Biochemist: The target is a nuclear transport factor 2 family protein from Actinomycetes.

Target sequence: MIERRCAVSEPGDALAEVLAQLAIRDALYRFCRGVDRGDADAMFSAFHPDATDSHGPGGPEHIVPMLVQRFDETPRVGQHHITNVHAVVDGDVAAVESYFLLFNAQSEERGGEHELVGGRYLDRFERRNGEWRIAAREIVVDVARSPLFGSDLAGALPYVTGGRREKDPSAALFTQVRNQARVEEK

Starting minibinder: MSEENLSPPQKTKLAQLRSFKKAAKKVYERLIKKAKDAGDEEYLEILESMYKKNMKNIEKMRNAIKSA

Folding the sequences together gives this model.
Amino acid sequence: MIERRCAVSEPGDALAEVLAQLAIRDALYRFCRGVDRGDADAMFSAFHPDATDSHGPGGPEHIVPMLVQRFDETPRVGQHHITNVHAVVDGDVAAVESYFLLFNAQSEERGGEHELVGGRYLDRFERRNGEWRIAAREIVVDVARSPLFGSDLAGALPYVTGGRREKDPSAALFTQVRNQARVEEK
Amino acid sequence: MSEENLSPPQKTKLAQLRSFKKAAKKVYERLIKKAKDAGDEEYLEILESMYKKNMKNIEKMRNAIKSA
């Protein structure tokens, strides 16, 4: 008999599968948050240092600074949303397809237009030293549109707007939590 | 080496590459300083390796543009 589905007859195997699925999604989310908020440490944390990317020379050593530059050149941050995730885990290796939806403001050189991109990350993930990270990535673009309609109304709404790195309101939130943890450890 | 023999597309690509090199240096130098200040020696070693690799790849890209 050939058994192809995950048989959860061993509690340790089921736990390892759940932890892998969660860690893989967490790495995808860390990367996307890193791009959107200009957090290069978060972006690096999603990759193994020797990872490759089919879009250009090398891997995270090129991609991270390239994305920081690209997204710093717009006054507004982008929005990468990981959507459907299909992850097939086999031991310390996983094949992962994730859909992303990117809403991105264009640079003023392009008229300040918005860009909507629907694409996918095709990733080989590997667990090394207890951590699941991207070992190889291919990016696929399925659809890209440059809508010409409407003004950007974010600044006119009665809410704070997003920023990059320490200029984003999230920085204060995480600093406050970190400082509380340090006080409790004394 | 003579850049006056380069085509307008080659000159544009080289300018873009110089801009990227400058931006990349700022990213790495900021992160390396932060890792040093935090005493994170393992991450510092990784960052320095990635920085050298990125600079090496930029030089390869520069040479490829010039010889196109």
């Amino acid at each position: 008999m050939i058994e192809r589905r995950c048989a959860v007859s061993e509690p340790g195997d089921a736990l390892a599968e759940v932890l892998a699925q969660l860690a893989i999604r967490d790495a995808l989310y860390r990367f996307c948050r890193g791009v959107d908020r200009g957090d290069a440490d978060a972006m690096f944390s999603a990759f193994h240092p020797d990872a490759t990317d089919s879009h250009g020379p090398g891997g995270p050593e090129h991609i991270v600074p390239m994305l920081v530059q690209r997204f710093d050149e717009t006054p507004r941050v982008g929005q990468h949303h990981i959507t459907n995730v299909h992850a097939v885990v086999d031991g310390d290796v996983a094949a992962v397809e994730s859909y992303f939806l990117l809403f991105n403001a264009q640079s003023e050189e392009r008229g300040g237009e918005h860009e909507l991109v629907g694409g996918r990350y095709l990733d080989r993930f590997e667990r090394r030293n207890g951590e699941w990270r991207i070992a190889a990535r291919e990016i696929v673009v399925d659809v890209a549109r440059s809508p010409l309609f409407g003004s950007d109304l974010a600044g006119a709404l009665p809410y704070v707007t997003g920023g990059r790195r320490e200029k984003d309101p999230s920085a204060a939130l995480f600093t406050q939590v970190r400082n509380q943890a340090r006080v409790e450890e004394k | 080496m003579s850049e006056e023999n380069l085509s307008p597309p080659q000159k544009t690509k080289l300018a873009q590459l110089r801009s990227f090199k400058k931006a990349a240096k700022k990213v790495y130098e900021r992160l390396i300083k932060k890792a040093k200040d935090a005493g994170d020696e393992e991450y510092l070693e990784i960052l320095e390796s990635m920085y050298k690799k990125n600079m090496k790849n930029i030089e390869k890209m520069r040479n490829a543009i010039k010889s196109a």

Structural biologist: All structures and effects here are computed rather than measured, with each substitution judged by comparing predicted interfaces.

Biochemist: Does R30Q, in the binder's first helix, impair binding?

Structural biologist: No, predicted binding improves. R30 sits near the target's R165, and neutral glutamine, which makes no steady contact, probably relieves that repulsion. Although binder V27 loses contact with target P65, this candidate becomes the current lead.

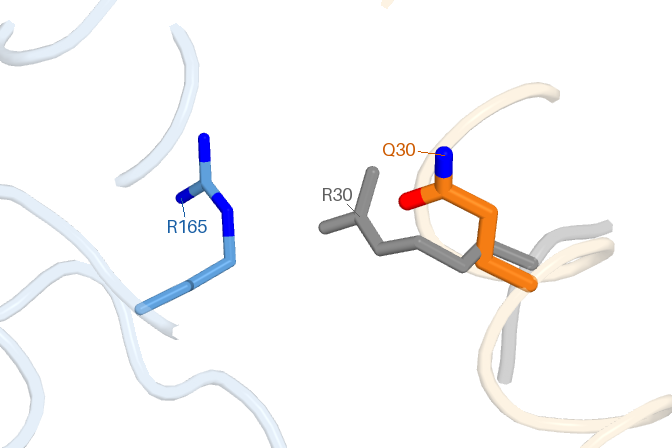
R30Q beside target R165, with the old side chain gray, the new one orange and target residues blue. Only one of the repeated predictions is pictured each time, with dashes for its possible hydrogen bonds; the text goes by what most predictions agree on, which may be fewer bonds.

Biochemist: Would S19R, in the same helix, make a stronger or a weaker candidate?

Structural biologist: Weaker, the prediction suggests. Serine's hydrogen bond to target Q69 gives way to a salt bridge with target E73. A long, flexible side chain may gain too little from that pairing to repay the loss. S19 stays.

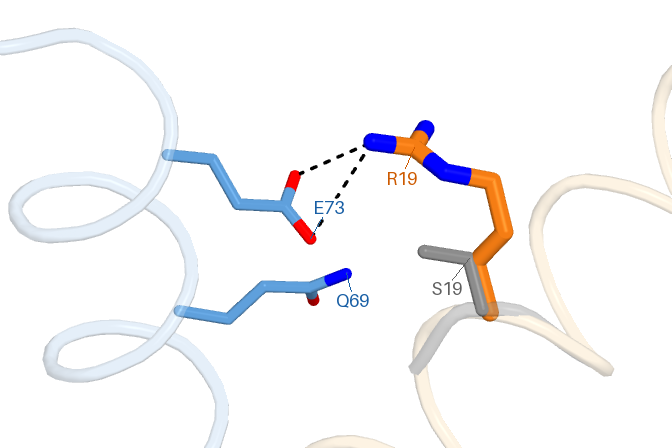
S19R with target Q69 and E73.

Biochemist: Would you expect A24V with V27A to destabilise the complex?

Structural biologist: Yes, severely: no reliable complex is predicted. In the current lead's first helix, A24 rests against target P65 and V27 against target V68. Valine could crowd the proline, or alanine could leave a gap, but the effects cannot be separated. Neither is kept.

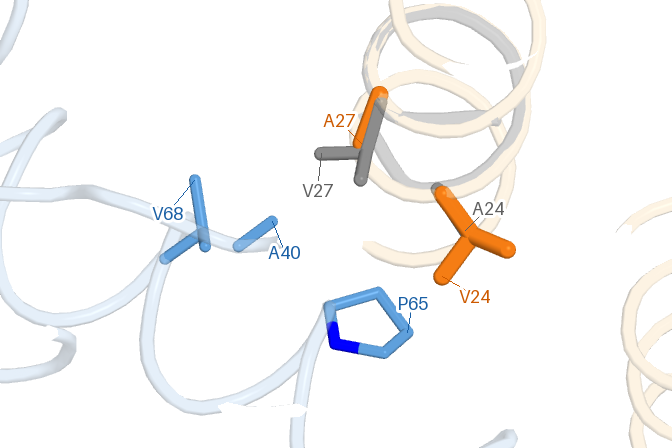
A24V and V27A laid onto the earlier pose, with target A40, P65 and V68.

Biochemist: Does S19R together with N54L, in the second helix, impair binding?

Structural biologist: No, predicted binding is about unchanged. R19 again trades target Q69 for E73. Leucine gives up asparagine's hydrogen bond to the target's E61 backbone but lies against both E61 and H62, while binder Y28 gains target P65. Since S19R alone is worse, this packing seems to compensate. The current lead stands.

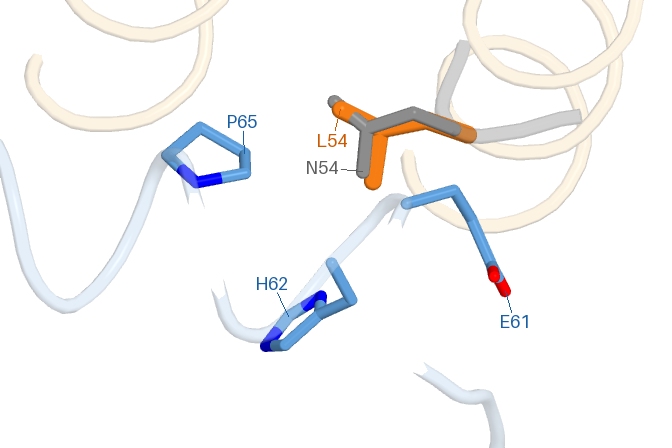
N54L with target E61, H62 and P65.

Biochemist: Is a candidate with F20W and A23V stronger or weaker?

Structural biologist: Far weaker in the prediction, with no convincing binding arrangement. On the first helix, F20 nestles among target H62, P65, M66 and Q69, and A23 also touches Q69. Both replacements add bulk, so either might overfill a snug fit. Both are dropped.

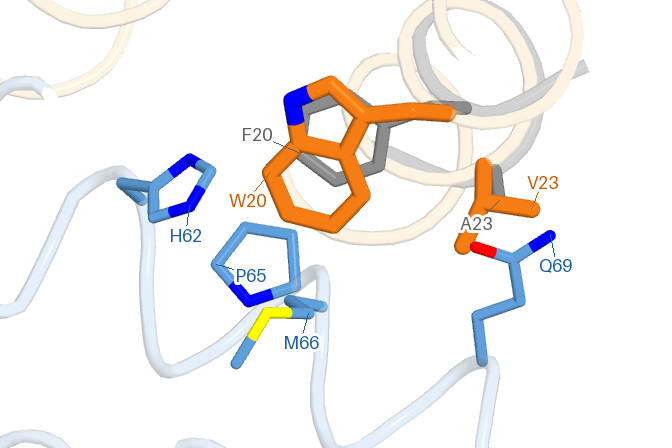
F20W and A23V with target H62, P65, M66 and Q69.

Biochemist: Should L47F with K53Y, both in the second helix, destabilise the complex?

Structural biologist: Yes, it is likely much less stable, and the model cannot place the binder confidently. L47 normally meets target F44, and K53 forms a salt bridge with target E61. Tyrosine removes that charge and phenylalanine needs more room; either could be responsible. Neither goes forward.

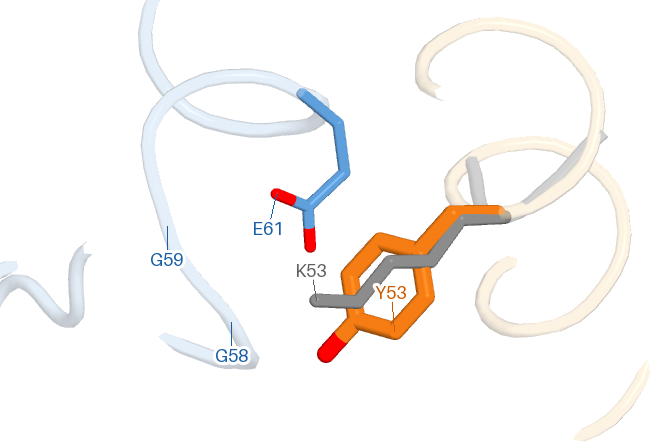
K53Y laid onto the earlier pose, with target G58, G59 and E61.

Biochemist: Does V27L impair binding?

Structural biologist: No, modelled binding holds about level. Leucine keeps valine's contact with target V68 and extends to A40 and P65. Elsewhere, binder N57 gains a hydrogen bond to target E61, while binder F20 loses target Q69. The changes may cancel, and the current lead remains.

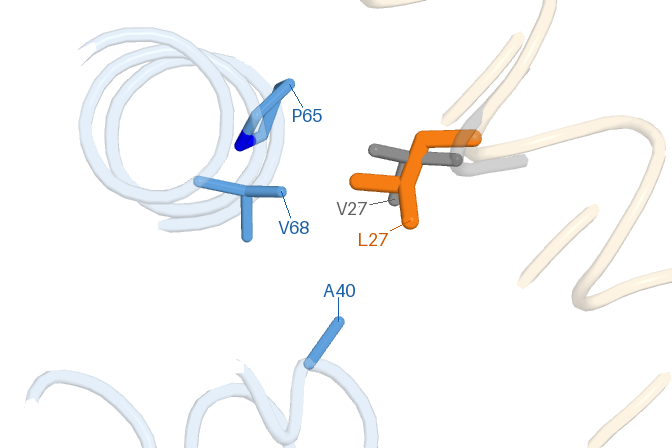
V27L with target A40, P65 and V68.

Biochemist: Would N54R be stronger or weaker?

Structural biologist: Much weaker, it seems, as no dependable complex is predicted. N54 lies against target E61 and hydrogen bonds to its backbone. Leucine is tolerated without that bond, so arginine's length or charge is the likelier problem, despite the nearby glutamate. N54 stays.

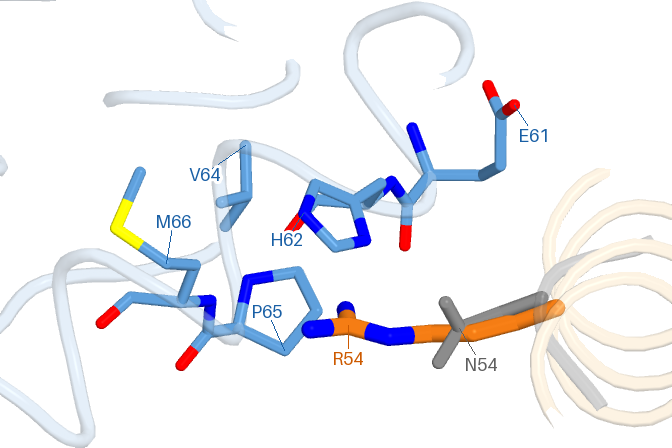
N54R laid onto the earlier pose, with target E61, H62, V64, P65 and M66.

Biochemist: Would you expect S19R with K56E to destabilise the complex?

Structural biologist: Yes, it is predicted to be less stable. R19 again swaps target Q69 for E73, and binder position 56, in the second helix, has no lasting contact either way. Binder N57 gains its bond to target E61, yet the outcome resembles S19R alone. The pair is discarded.

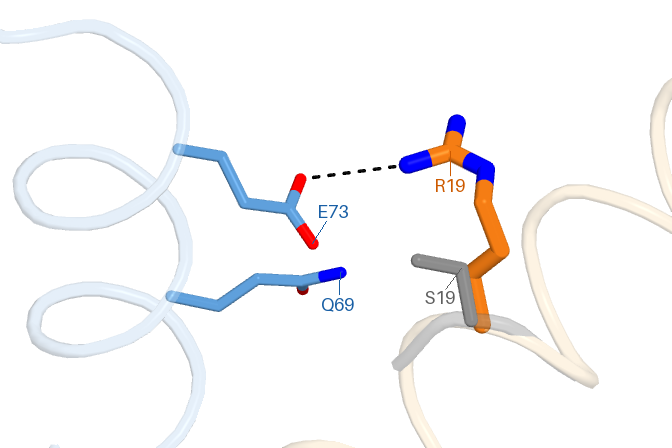
S19R with target Q69 and E73.

Biochemist: Does V27L combined with M50L, in the second helix, impair binding?

Structural biologist: No, it improves predicted binding. L27 again spans target A40, P65 and V68. L50 keeps methionine's contacts with target F44 and E61 but exchanges P60 for P49. Binder Y28 picks up target P65, and binder N57 bonds to target E61. V27L alone is neutral, so M50L seems to tip the balance, at least alongside it, perhaps because leucine is less flexible. Both join R30Q in the current lead.

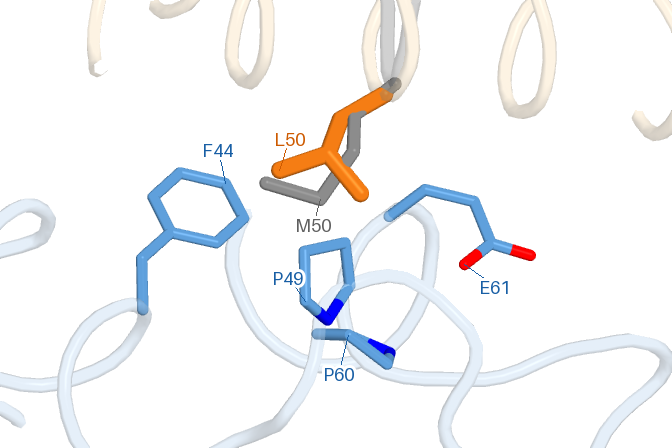
M50L with target F44, P49, P60 and E61.

Biochemist: Would L27K with I46V give a stronger or a weaker candidate?

Structural biologist: Far weaker, by the prediction, which finds no trustworthy arrangement. Lysine would bring a charge to the nonpolar patch of target A40, P65 and V68, while valine shortens the second-helix side chain touching target P49. I suspect the charge, though nothing isolates it. Neither is retained.

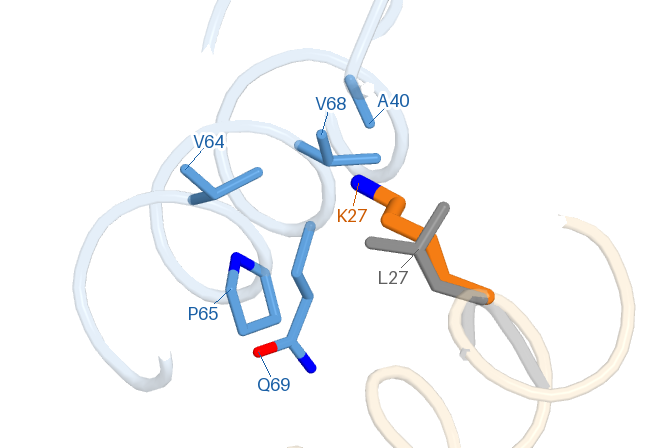
L27K laid onto the earlier pose, with target A40, V64, P65, V68 and Q69.

Biochemist: Is I46T with N54L likely to destabilise the complex?

Structural biologist: No, predicted stability stays about the same. Threonine still reaches target P49, so isoleucine seems dispensable there. L54 again replaces the backbone hydrogen bond with packing against target E61 and H62, and binder N57 loses its bond to E61. The current lead is unchanged.

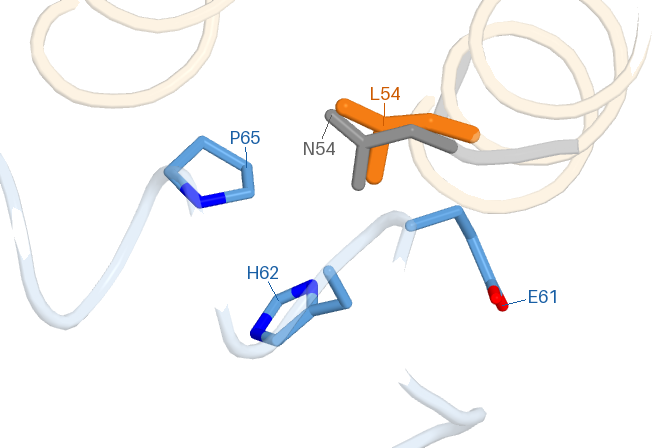
N54L with target E61, H62 and P65.

Biochemist: Does K34D, in the first helix, impair binding when paired with K53Y?

Structural biologist: Yes, predicted binding suffers greatly, leaving no credible complex. K34 forms a salt bridge with target D41, as K53 does with target E61. Both bridges would go, and aspartate could repel D41. Both candidates containing K53Y fare badly, but it never appears alone. The lysines stay.

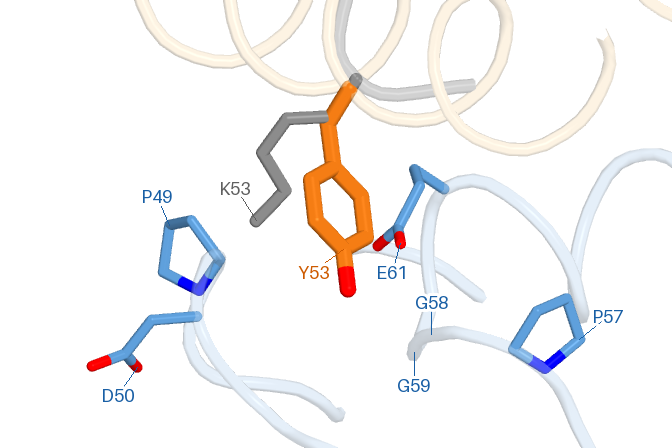
K53Y laid onto the earlier pose, with target P49, D50, P57, G58, G59 and E61.

Biochemist: Would K53R be stronger or weaker?

Structural biologist: Neither; it seems equivalent in the prediction. Arginine preserves the packing and salt bridge with target E61 and adds a hydrogen bond to the target's P49 backbone, while binder L31 loses target A40. Either positive side chain apparently serves, and K53 remains.

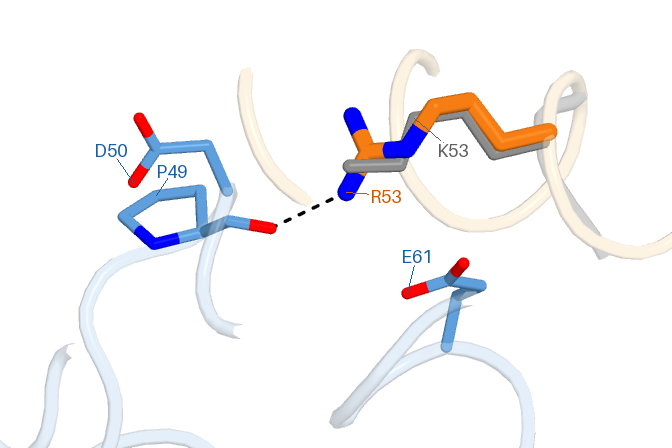
K53R with target P49, D50 and E61.

Biochemist: Would you expect A23D with Y28W to destabilise the complex?

Structural biologist: Yes, greatly; the predicted placement becomes unreliable. A23 touches target Q69, while Y28, also on the first helix, lies against target F44 and P65 and hydrogen bonds to the E61 backbone. Aspartate adds charge at a close contact, and tryptophan is larger and lacks the hydroxyl. Either could explain it, and neither is kept.

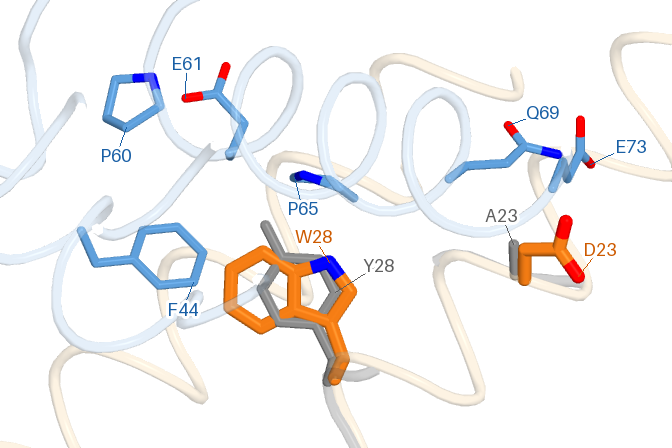
A23D and Y28W laid onto the earlier pose, with target F44, P60, E61, P65, Q69 and E73.

Biochemist: Does M1E impair binding?

Structural biologist: No, predicted binding is left intact. Neither residue at the binder's N-terminal loop makes steady contact with the target, which probably explains the indifference. M1 stays.

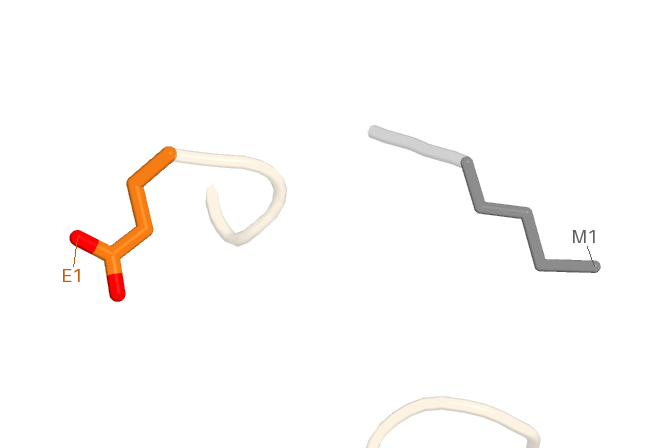
M1E, with the old binder laid onto the new pose and no target residue close enough to draw.

Biochemist: Is L31I, in the first helix, a stronger or a weaker candidate?

Structural biologist: Far weaker, the model suggests. Leucine sits against target A40 and F44, whereas isoleucine holds no steady contact and the binder shifts position. Branching nearer the backbone may spoil the fit, despite the identical size. L31 stays.

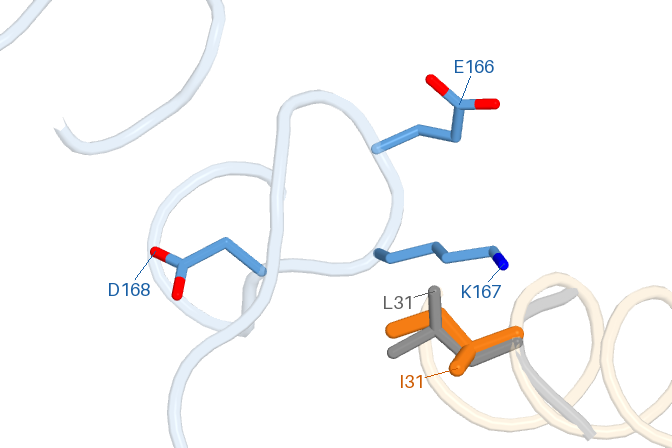
L31I, with the old binder laid onto the new pose, near target E166, K167 and D168.

Biochemist: Which design is best overall?

Structural biologist: The one carrying V27L, R30Q and M50L. Its predicted interface is confident and far better than the starting design's.

Final sequence: MSEENLSPPQKTKLAQLRSFKKAAKKLYEQLIKKAKDAGDEEYLEILESLYKKNMKNIEKMRNAIKSA

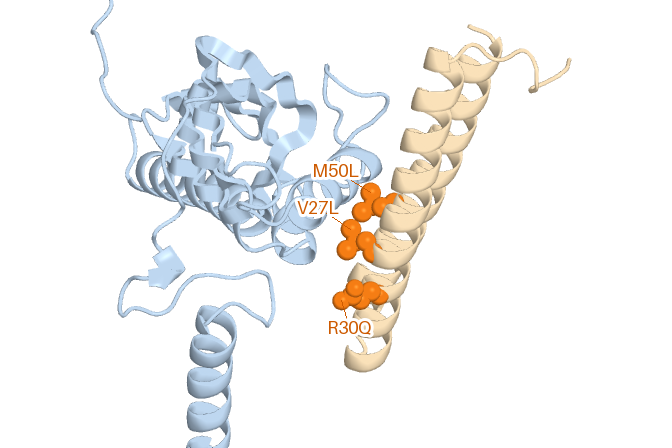
The final complex, with the target pale blue, the binder pale orange and side chains that differ from the start as orange spheres.

Biochemist: What does this target want from a binder?

Structural biologist: The predictions favor a closely fitted nonpolar core: binder L31, L47 and L50 around target F44, L27 across A40, P65 and V68, and aromatic F20 and Y28 beside P65, with small alanines at binder positions 23 and 24. Around that core, they favor binder S19 bonding to target Q69, K34 and Y43 meeting target D41, lysine or arginine at 53 facing target E61, and neutral glutamine at 30 near target R165. Binder position 54 accepts asparagine or leucine, and 46 tolerates threonine.

They argue against arginine at binder positions 19, 30 and 54, and isoleucine at 31. Charges in the core, extra bulk at 20, 23, 24, 28 or 47, and loss of the salt bridges also look risky, though that evidence comes only from paired substitutions.